# A nanobody against a BrnT family toxin

The surface covered by this nanobody lay on a BrnT family toxin from Methylobacterium terrae. It combined a hydrophobic patch, formed by strands and a neighboring helix, with a proline-rich loop.

Target sequence: MGENETTEWADLKNARNVEQRGIDFADLADAFDGRFALVAEDSRQPYGERRFNMLVELGGVLLSITFTPRPPRNRIISARLASRKERRTYHARQQSS

Starting nanobody: QVQLQESGGGLVQAGGSLRLSCAASGSISSDDFMGWYRQAPGKQREFVAISNSSYIRYAGSVKGRFTISRDNAKNTVYLQMNSLEPEDTAVYYCNVQMLIRNYWGQGTQVTVSA

Here is the predicted structure of the unmutated complex.
Amino acid sequence: MGENETTEWADLKNARNVEQRGIDFADLADAFDGRFALVAEDSRQPYGERRFNMLVELGGVLLSITFTPRPPRNRIISARLASRKERRTYHARQQSS
Amino acid sequence: QVQLQESGGGLVQAGGSLRLSCAASGSISSDDFMGWYRQAPGKQREFVAISNSSYIRYAGSVKGRFTISRDNAKNTVYLQMNSLEPEDTAVYYCNVQMLIRNYWGQGTQVTVSA
């Protein structure tokens, strides 16, 4: 189990995410610092816990982060670059916010 | 917008008890988190306890001595603090966490004398 001030994760899931997508969960702490983000619940499956997808810009890159709240931290489950559709949604909502 | 009002702080002797309350105004779901952090002089704010309808967690330093509870009809969270120690002296802050948004109260002073 890895962690920092705002986030935690399973090490095997992080290793897979780095291998498959080049994104290390350890670099995502600032995603939860209060910056603009779009969050939607993921209820597609009975996960036994509430899961959320967040669109957030870090270092000029728009990411899609799946997480579950585990206060005082958020558990990161996966992270990837946002799709073209997600990018359009994010920018449209940023303009209206 | 959520506004939070703490009450119940004060001076107590070591070994004593206090109960903190925090009433929230605004719309809060039973799935939103309500809880407590504290900050002693010269220290960083630290986690104390938090709960929602299906989740409860305590900092290790208070587990077994403090109990969090919540009255959803009143949008109020409580912290029952037993077996208080001088090291528990701090300003206690109410927190509401709605997904990635955090709301904070103004704080209530708890002072535990030897």

Residues are numbered sequentially along each chain, not by an antibody scheme. Every structure and outcome here came from prediction, and none was measured in a laboratory.

At the start, the binder's CDR3 laid Leu99 and Ile100 on the target's Phe32, Val39, Phe52 and Met54. Binder residues Phe33, Phe47, Ile50 and Tyr55 gathered around the target loop from Pro69 to Pro72, and the binder's Asp31 formed a salt bridge with target Arg50. All replacements were made in the binder, and each design was compared with the working design, the best found up to that point.

## CDR3 and its neighbors

The first design was I50L/Q97G/L99T. Ile50 had packed on target Pro71, Gln97 had grazed Pro71 and Asn74, and Leu99 had rested on Val39 and Phe52. The calculation strongly disfavored it and found no reliable binding position. Smaller side chains in CDR3 may have left gaps, though the replacements could not be judged separately.

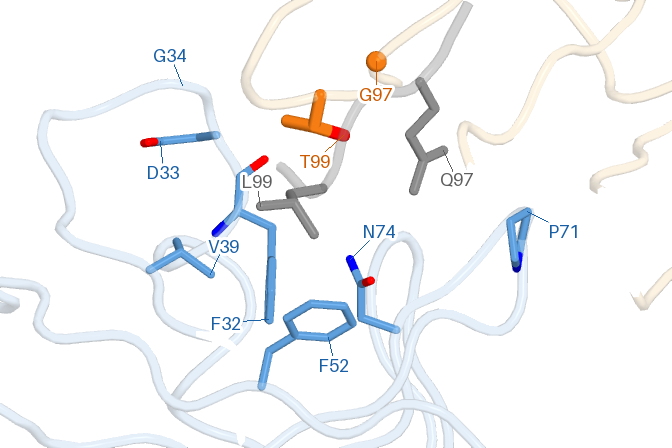
L99T and Q97G are overlaid on the earlier pose near target Val39, Phe52, Pro71 and Asn74, with old side chains gray, new ones orange and target residues blue. These views use one predicted model apiece and draw its polar contacts as dashes; the text counts only contacts that most of the models share.

In F33L/I50F/L99D, the replaced residues were Phe33 of CDR1, which lay on target Pro69 and Pro71, Ile50 on Pro71, and Leu99 on the hydrophobic patch. Predicted affinity fell sharply, and the complex became uncertain. One likely cost was aspartate's charge, which is expensive to strip of water against nonpolar partners.

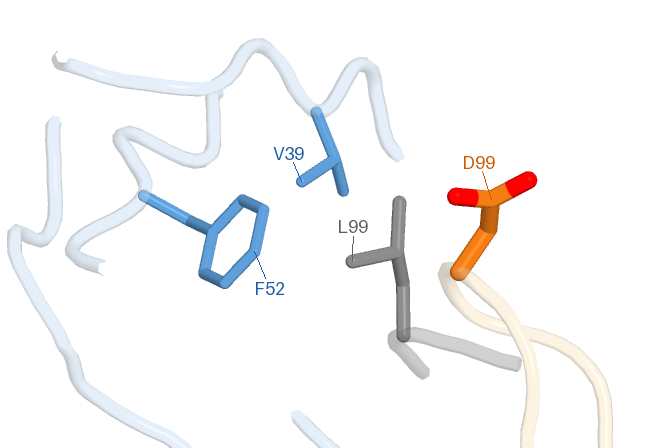
L99D is overlaid on the earlier pose beside target Val39 and Phe52.

R101N/N102H altered two CDR3 residues: Arg101 had only brushed target Gly34, and Asn102 had no lasting contact. It was predicted to bind more tightly and became the working design. Neither new residue touched the target consistently, so their contacts did not explain the gain.

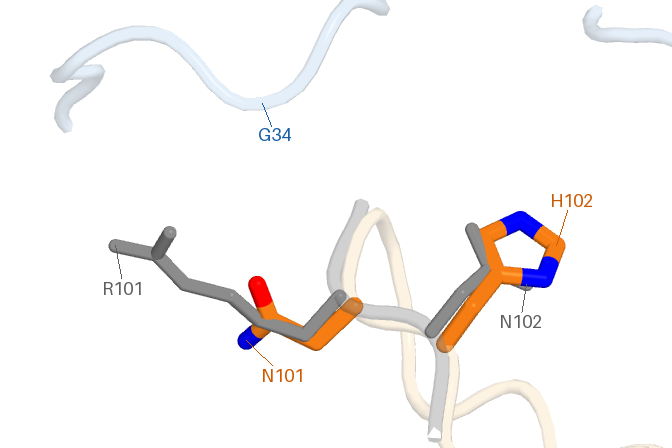
R101N and N102H are shown near target Gly34.

I50L/L99I/I100T changed the residues on target Pro71 and on the patch, where Ile100 now reached Phe67 as well as Phe32, Val39 and Met54. It scored far below the working design, with no dependable pose. Threonine is smaller and more polar than isoleucine and probably suited this site poorly, although the other replacements may have contributed.

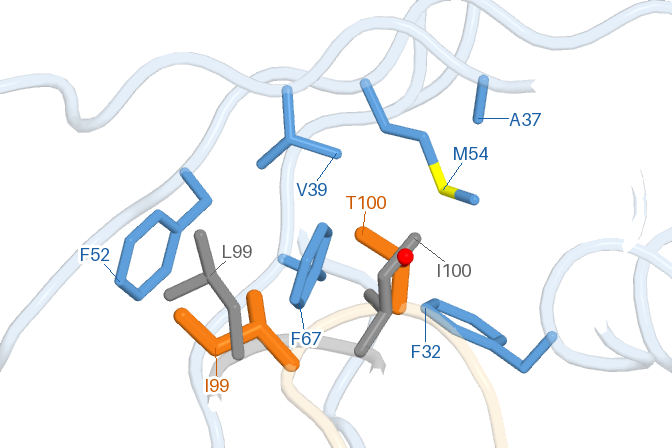
I100T and L99I are shown with target Phe32, Val39, Phe52, Met54 and Phe67.

## Around the proline loop

Y55F/L99H replaced Tyr55 of CDR2, which packed on target Arg70 and Pro71 and hydrogen-bonded to their backbone, along with Leu99 on Val39 and Phe52. This design was predicted to bind more weakly. Both new residues kept the packing, but phenylalanine lacked the hydroxyl for those bonds. Binder Arg57 took them over and paired with target Glu8, while the Asp31 salt bridge disappeared. These exchanges, or the polar histidine on the patch, could have accounted for the decline.

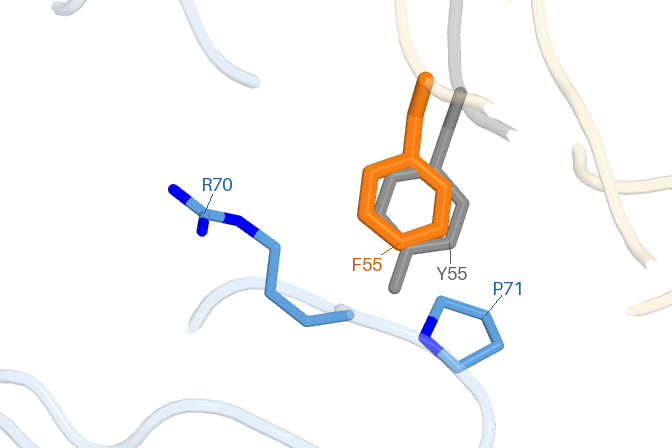
Y55F is shown beside target Arg70 and Pro71.

Q97L alone replaced the glutamine that skimmed target Pro71 and Asn74. Predicted affinity was essentially unchanged, and the replacement was not kept. Leucine did pack on Pro71, but this apparently added little in that pose.

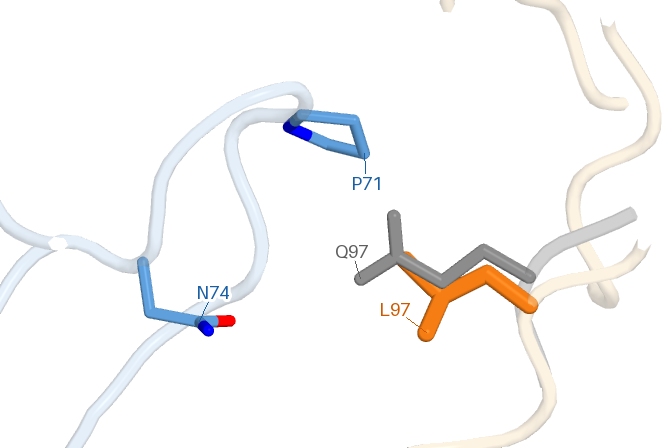
Q97L is shown beside target Pro71 and Asn74.

I50Y/R57M changed Ile50, on target Pro71, and Arg57, at the fringe of Pro71 and Pro72. The calculation heavily disfavored the pair and could not place the binder with confidence. A tyrosine ring may have crowded the loop, though the methionine was not tested separately.

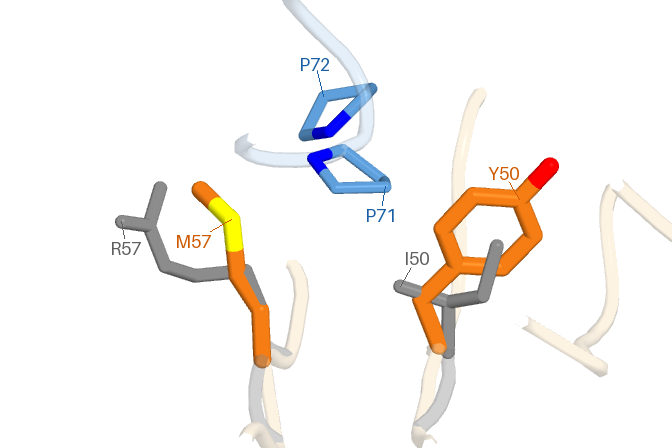
R57M and I50Y are overlaid on the earlier pose near target Pro71 and Pro72.

With Y55N/L99M, the binder exchanged its ring on target Arg70 and Pro71 and its leucine on Val39 and Phe52. It was predicted to bind much more weakly, and no clear pose emerged. Asparagine can form hydrogen bonds but has neither the reach nor the flat face of tyrosine, while flexible methionine may have fitted the patch less snugly.

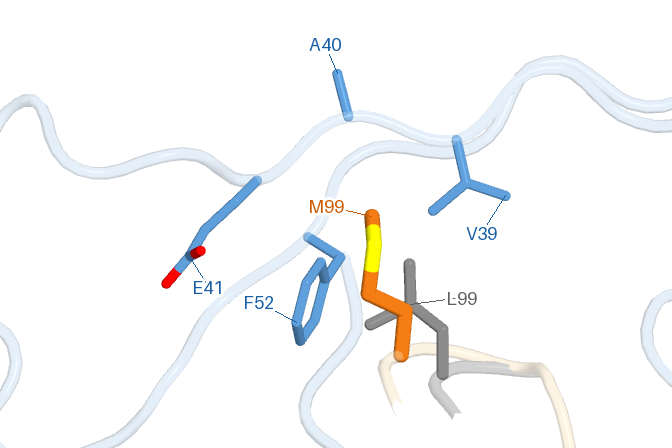
L99M is shown with target Val39, Ala40, Glu41 and Phe52.

Y55E/L99I revisited the same loop and patch contacts. It scored below the working design. Glu55 made only a glancing contact with target Pro69, Ile99 packed on Phe52 and Phe67 but left Val39, and binder Phe33 lost Pro69. A looser hold on the loop was a plausible cause.

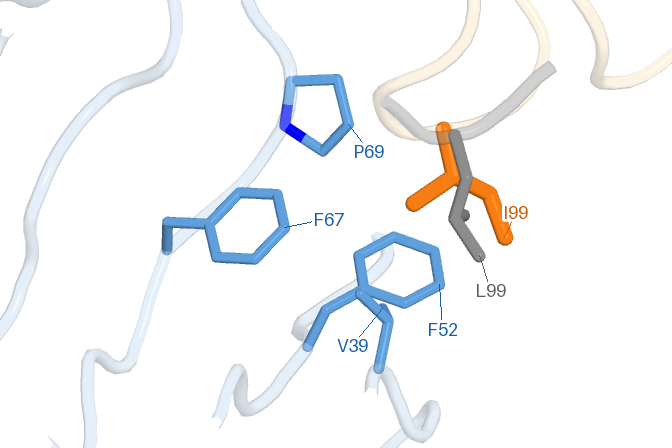
L99I is shown among target Val39, Phe52, Phe67 and Pro69.

## The hydrophobic patch and its rim

F33M/L99Q/I100T replaced the ring on target Pro69 and Pro71 and both CDR3 residues on the patch. Predicted affinity dropped steeply, leaving the binder's placement unresolved. Glutamine and threonine probably brought polar groups to a surface with few partners for them.

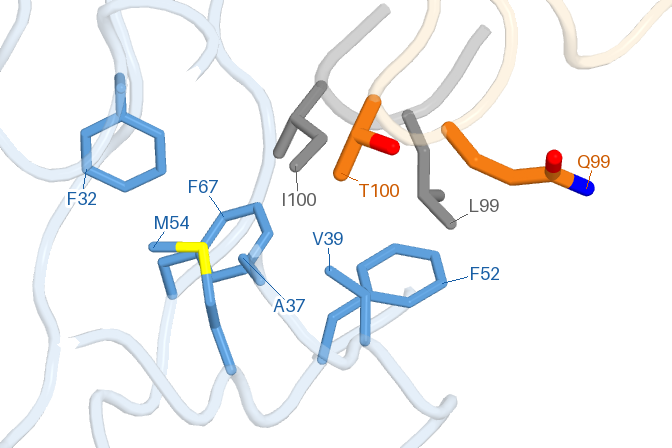
I100T and L99Q are overlaid on the earlier pose near target Phe32, Val39, Phe52 and Met54.

Y55V/L99T/I100R changed the same patch residues, together with the tyrosine bonded to the target loop. This design was strongly disfavored by the calculation and had no trustworthy pose. Valine could not make the tyrosine's side-chain hydrogen bonds, and arginine would have put a charge among hydrophobic residues.

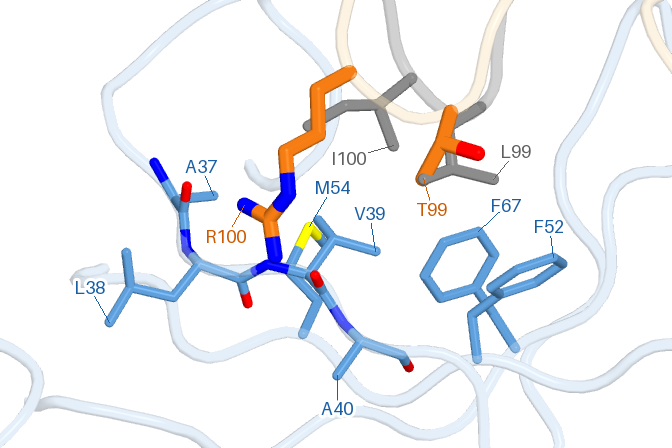
I100R and L99T are overlaid on the earlier pose near target Val39, Phe52, Met54 and Phe67.

In F33W/Q97F/I100V, Phe33 had lain on the target prolines, Gln97 had skirted Pro71 and Asn74, and Ile100 had sat on the patch. The design scored far below the working one, without a settled complex. All the new residues were hydrophobic, so shape was the likelier problem: too much bulk by the loop, too little on the patch, or both.

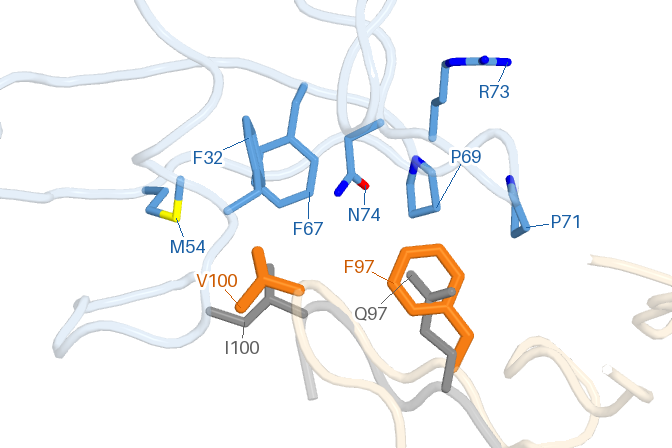
I100V and Q97F are shown with target Phe32, Met54, Phe67, Pro71 and Asn74.

F33Y/R57K/I100Y replaced Phe33 on target Pro69 and Pro71, Arg57 at the loop's edge, and Ile100 on Phe32, Val39, Met54 and Phe67. Predicted affinity rose, and this became the working design. Tyr100 kept the isoleucine's partners and added a hydrogen bond from its backbone to target Asn74. Tyr33 packed on Pro71, and Lys57 just reached Pro72.

The pose also shifted. Framework Tyr37 now packed on target Glu5 and hydrogen-bonded to the backbone of Glu5 and Pro72. The binder lost the Asp31 salt bridge, Ile50's contact with Pro71 and Tyr55's bond to Arg70. A larger ring may have filled the patch better, but no single replacement could be credited.

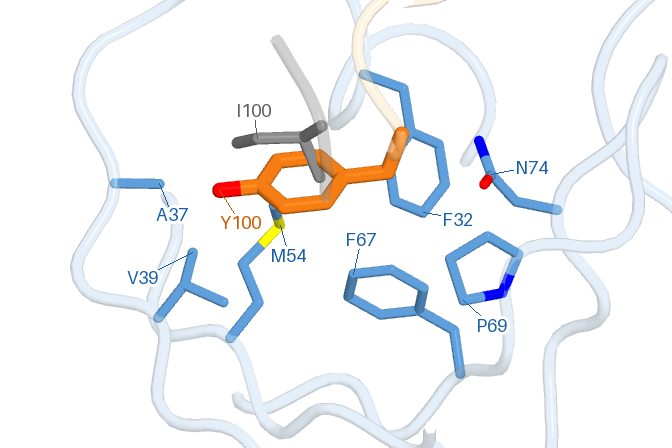
I100Y is shown with target Phe32, Val39, Met54, Phe67 and Asn74.

Q97L was then tried on this background, where Gln97 packed on target Pro71. The calculation favored it, and it was carried forward. Leucine now spanned both Pro71 and Pro72. The shifted pose had probably brought both nonpolar rings within reach, which would explain why the same replacement had been neutral earlier.

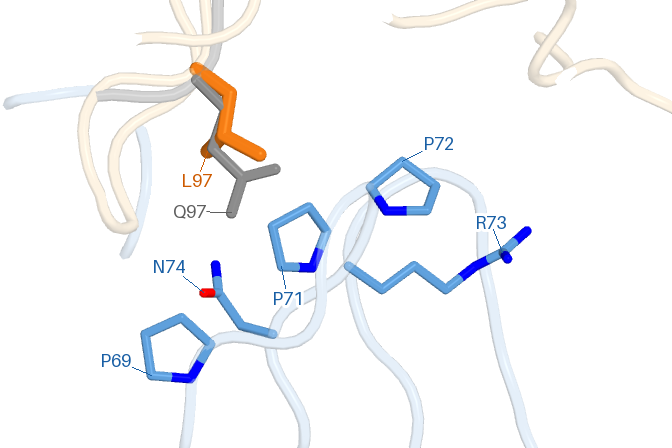
Q97L is shown beside target Pro71, Pro72 and Asn74.

L99Q/N101I/H102V replaced Leu99, on target Phe52, and two residues that had acquired contacts since their introduction. Asn101 packed on Gly34 and bonded to its backbone, while His102 packed on Thr6, bonded to the backbone of Pro72 and shared a main-chain hydrogen bond with Phe32. The design was predicted to bind far more weakly, and its pose was unreliable. It probably had the polarity reversed, with an amide on the patch and hydrocarbons facing backbone groups.

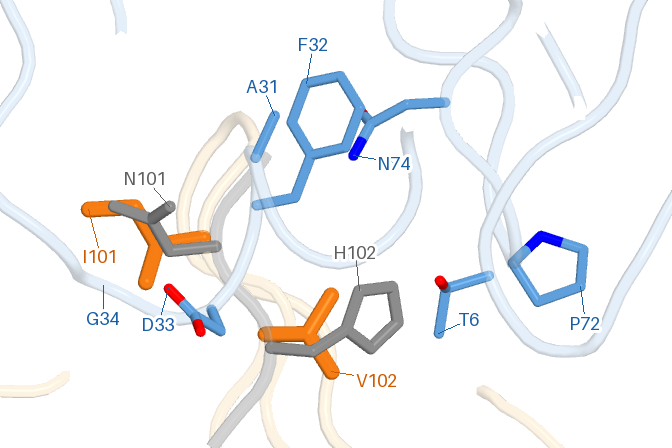
H102V and N101I are shown near target Thr6, Phe32, Gly34 and Pro72.

I50A/Y100E changed Ile50, now on target Pro72, and the tyrosine on the patch. Predicted affinity fell a long way. Glu100 retained only Val39, and the binder moved: Ala50 met Pro71, Leu97 left both prolines, and Tyr37 stopped packing on Glu5. New contacts from binder Asp32 to target Arg50 and from binder Tyr33 to Pro69 did not compensate, probably because so much hydrophobic packing had gone.

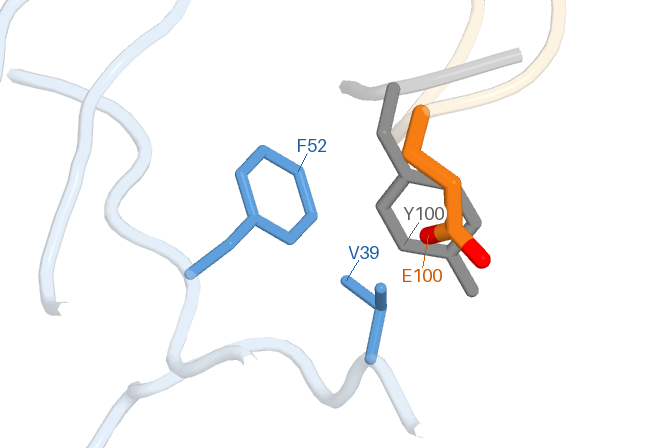
Y100E is shown near target Val39 and Phe52, with the old binder overlaid on the new pose.

Y55A/Y100R replaced Tyr55, by then only grazing target Pro71, and Tyr100, seated on the patch. It scored far below the working design and yielded no credible pose. Since Tyr55 made so little contact, the charge at position 100 was the likelier cause.

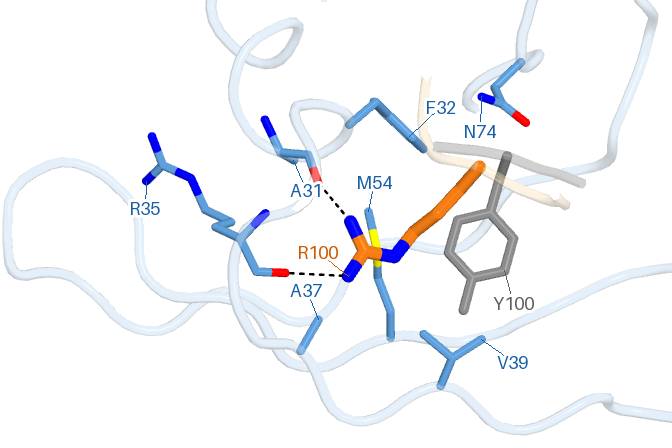
Y100R is shown with target Phe32, Val39, Met54 and Asn74.

## The whole interface

The best design carried F33Y/R57K/Q97L/I100Y/R101N/N102H. It was predicted to bind far more tightly than the starting nanobody, with a confidently modelled interface.

Final nanobody: QVQLQESGGGLVQAGGSLRLSCAASGSISSDDYMGWYRQAPGKQREFVAISNSSYIKYAGSVKGRFTISRDNAKNTVYLQMNSLEPEDTAVYYCNVLMLYNHYWGQGTQVTVSA

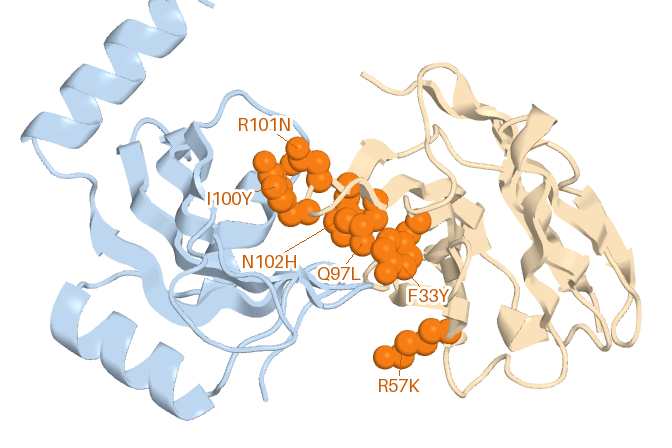
The final complex is shown with the target pale blue, the binder pale orange and the side chains that differ from the start as orange spheres.

The predictions favored hydrophobic cover for the target's patch, with an aromatic ring at binder position 100 against Phe32, Val39, Met54 and Phe67, and leucine at 99 against Phe52. Target Pro71 and Pro72 suited rings and aliphatic side chains, supplied by binder Tyr33, Phe47, Ile50 and Leu97. Around the rim, the binder's polar Asn101 and His102 bonded to target backbone, Tyr103 and Trp104 packed on target Gly34 and Thr6 respectively, and framework Tyr37 and Arg45 met target Glu5, the arginine through a salt bridge.

The calculation disfavored designs with charged or small residues at position 100, and every design that replaced Ile50, Tyr55 or Leu99, although none of these was changed alone. On balance, the predictions favored keeping charge off the patch, fitting nonpolar side chains closely around the prolines, and placing hydrogen-bonding groups at the rim.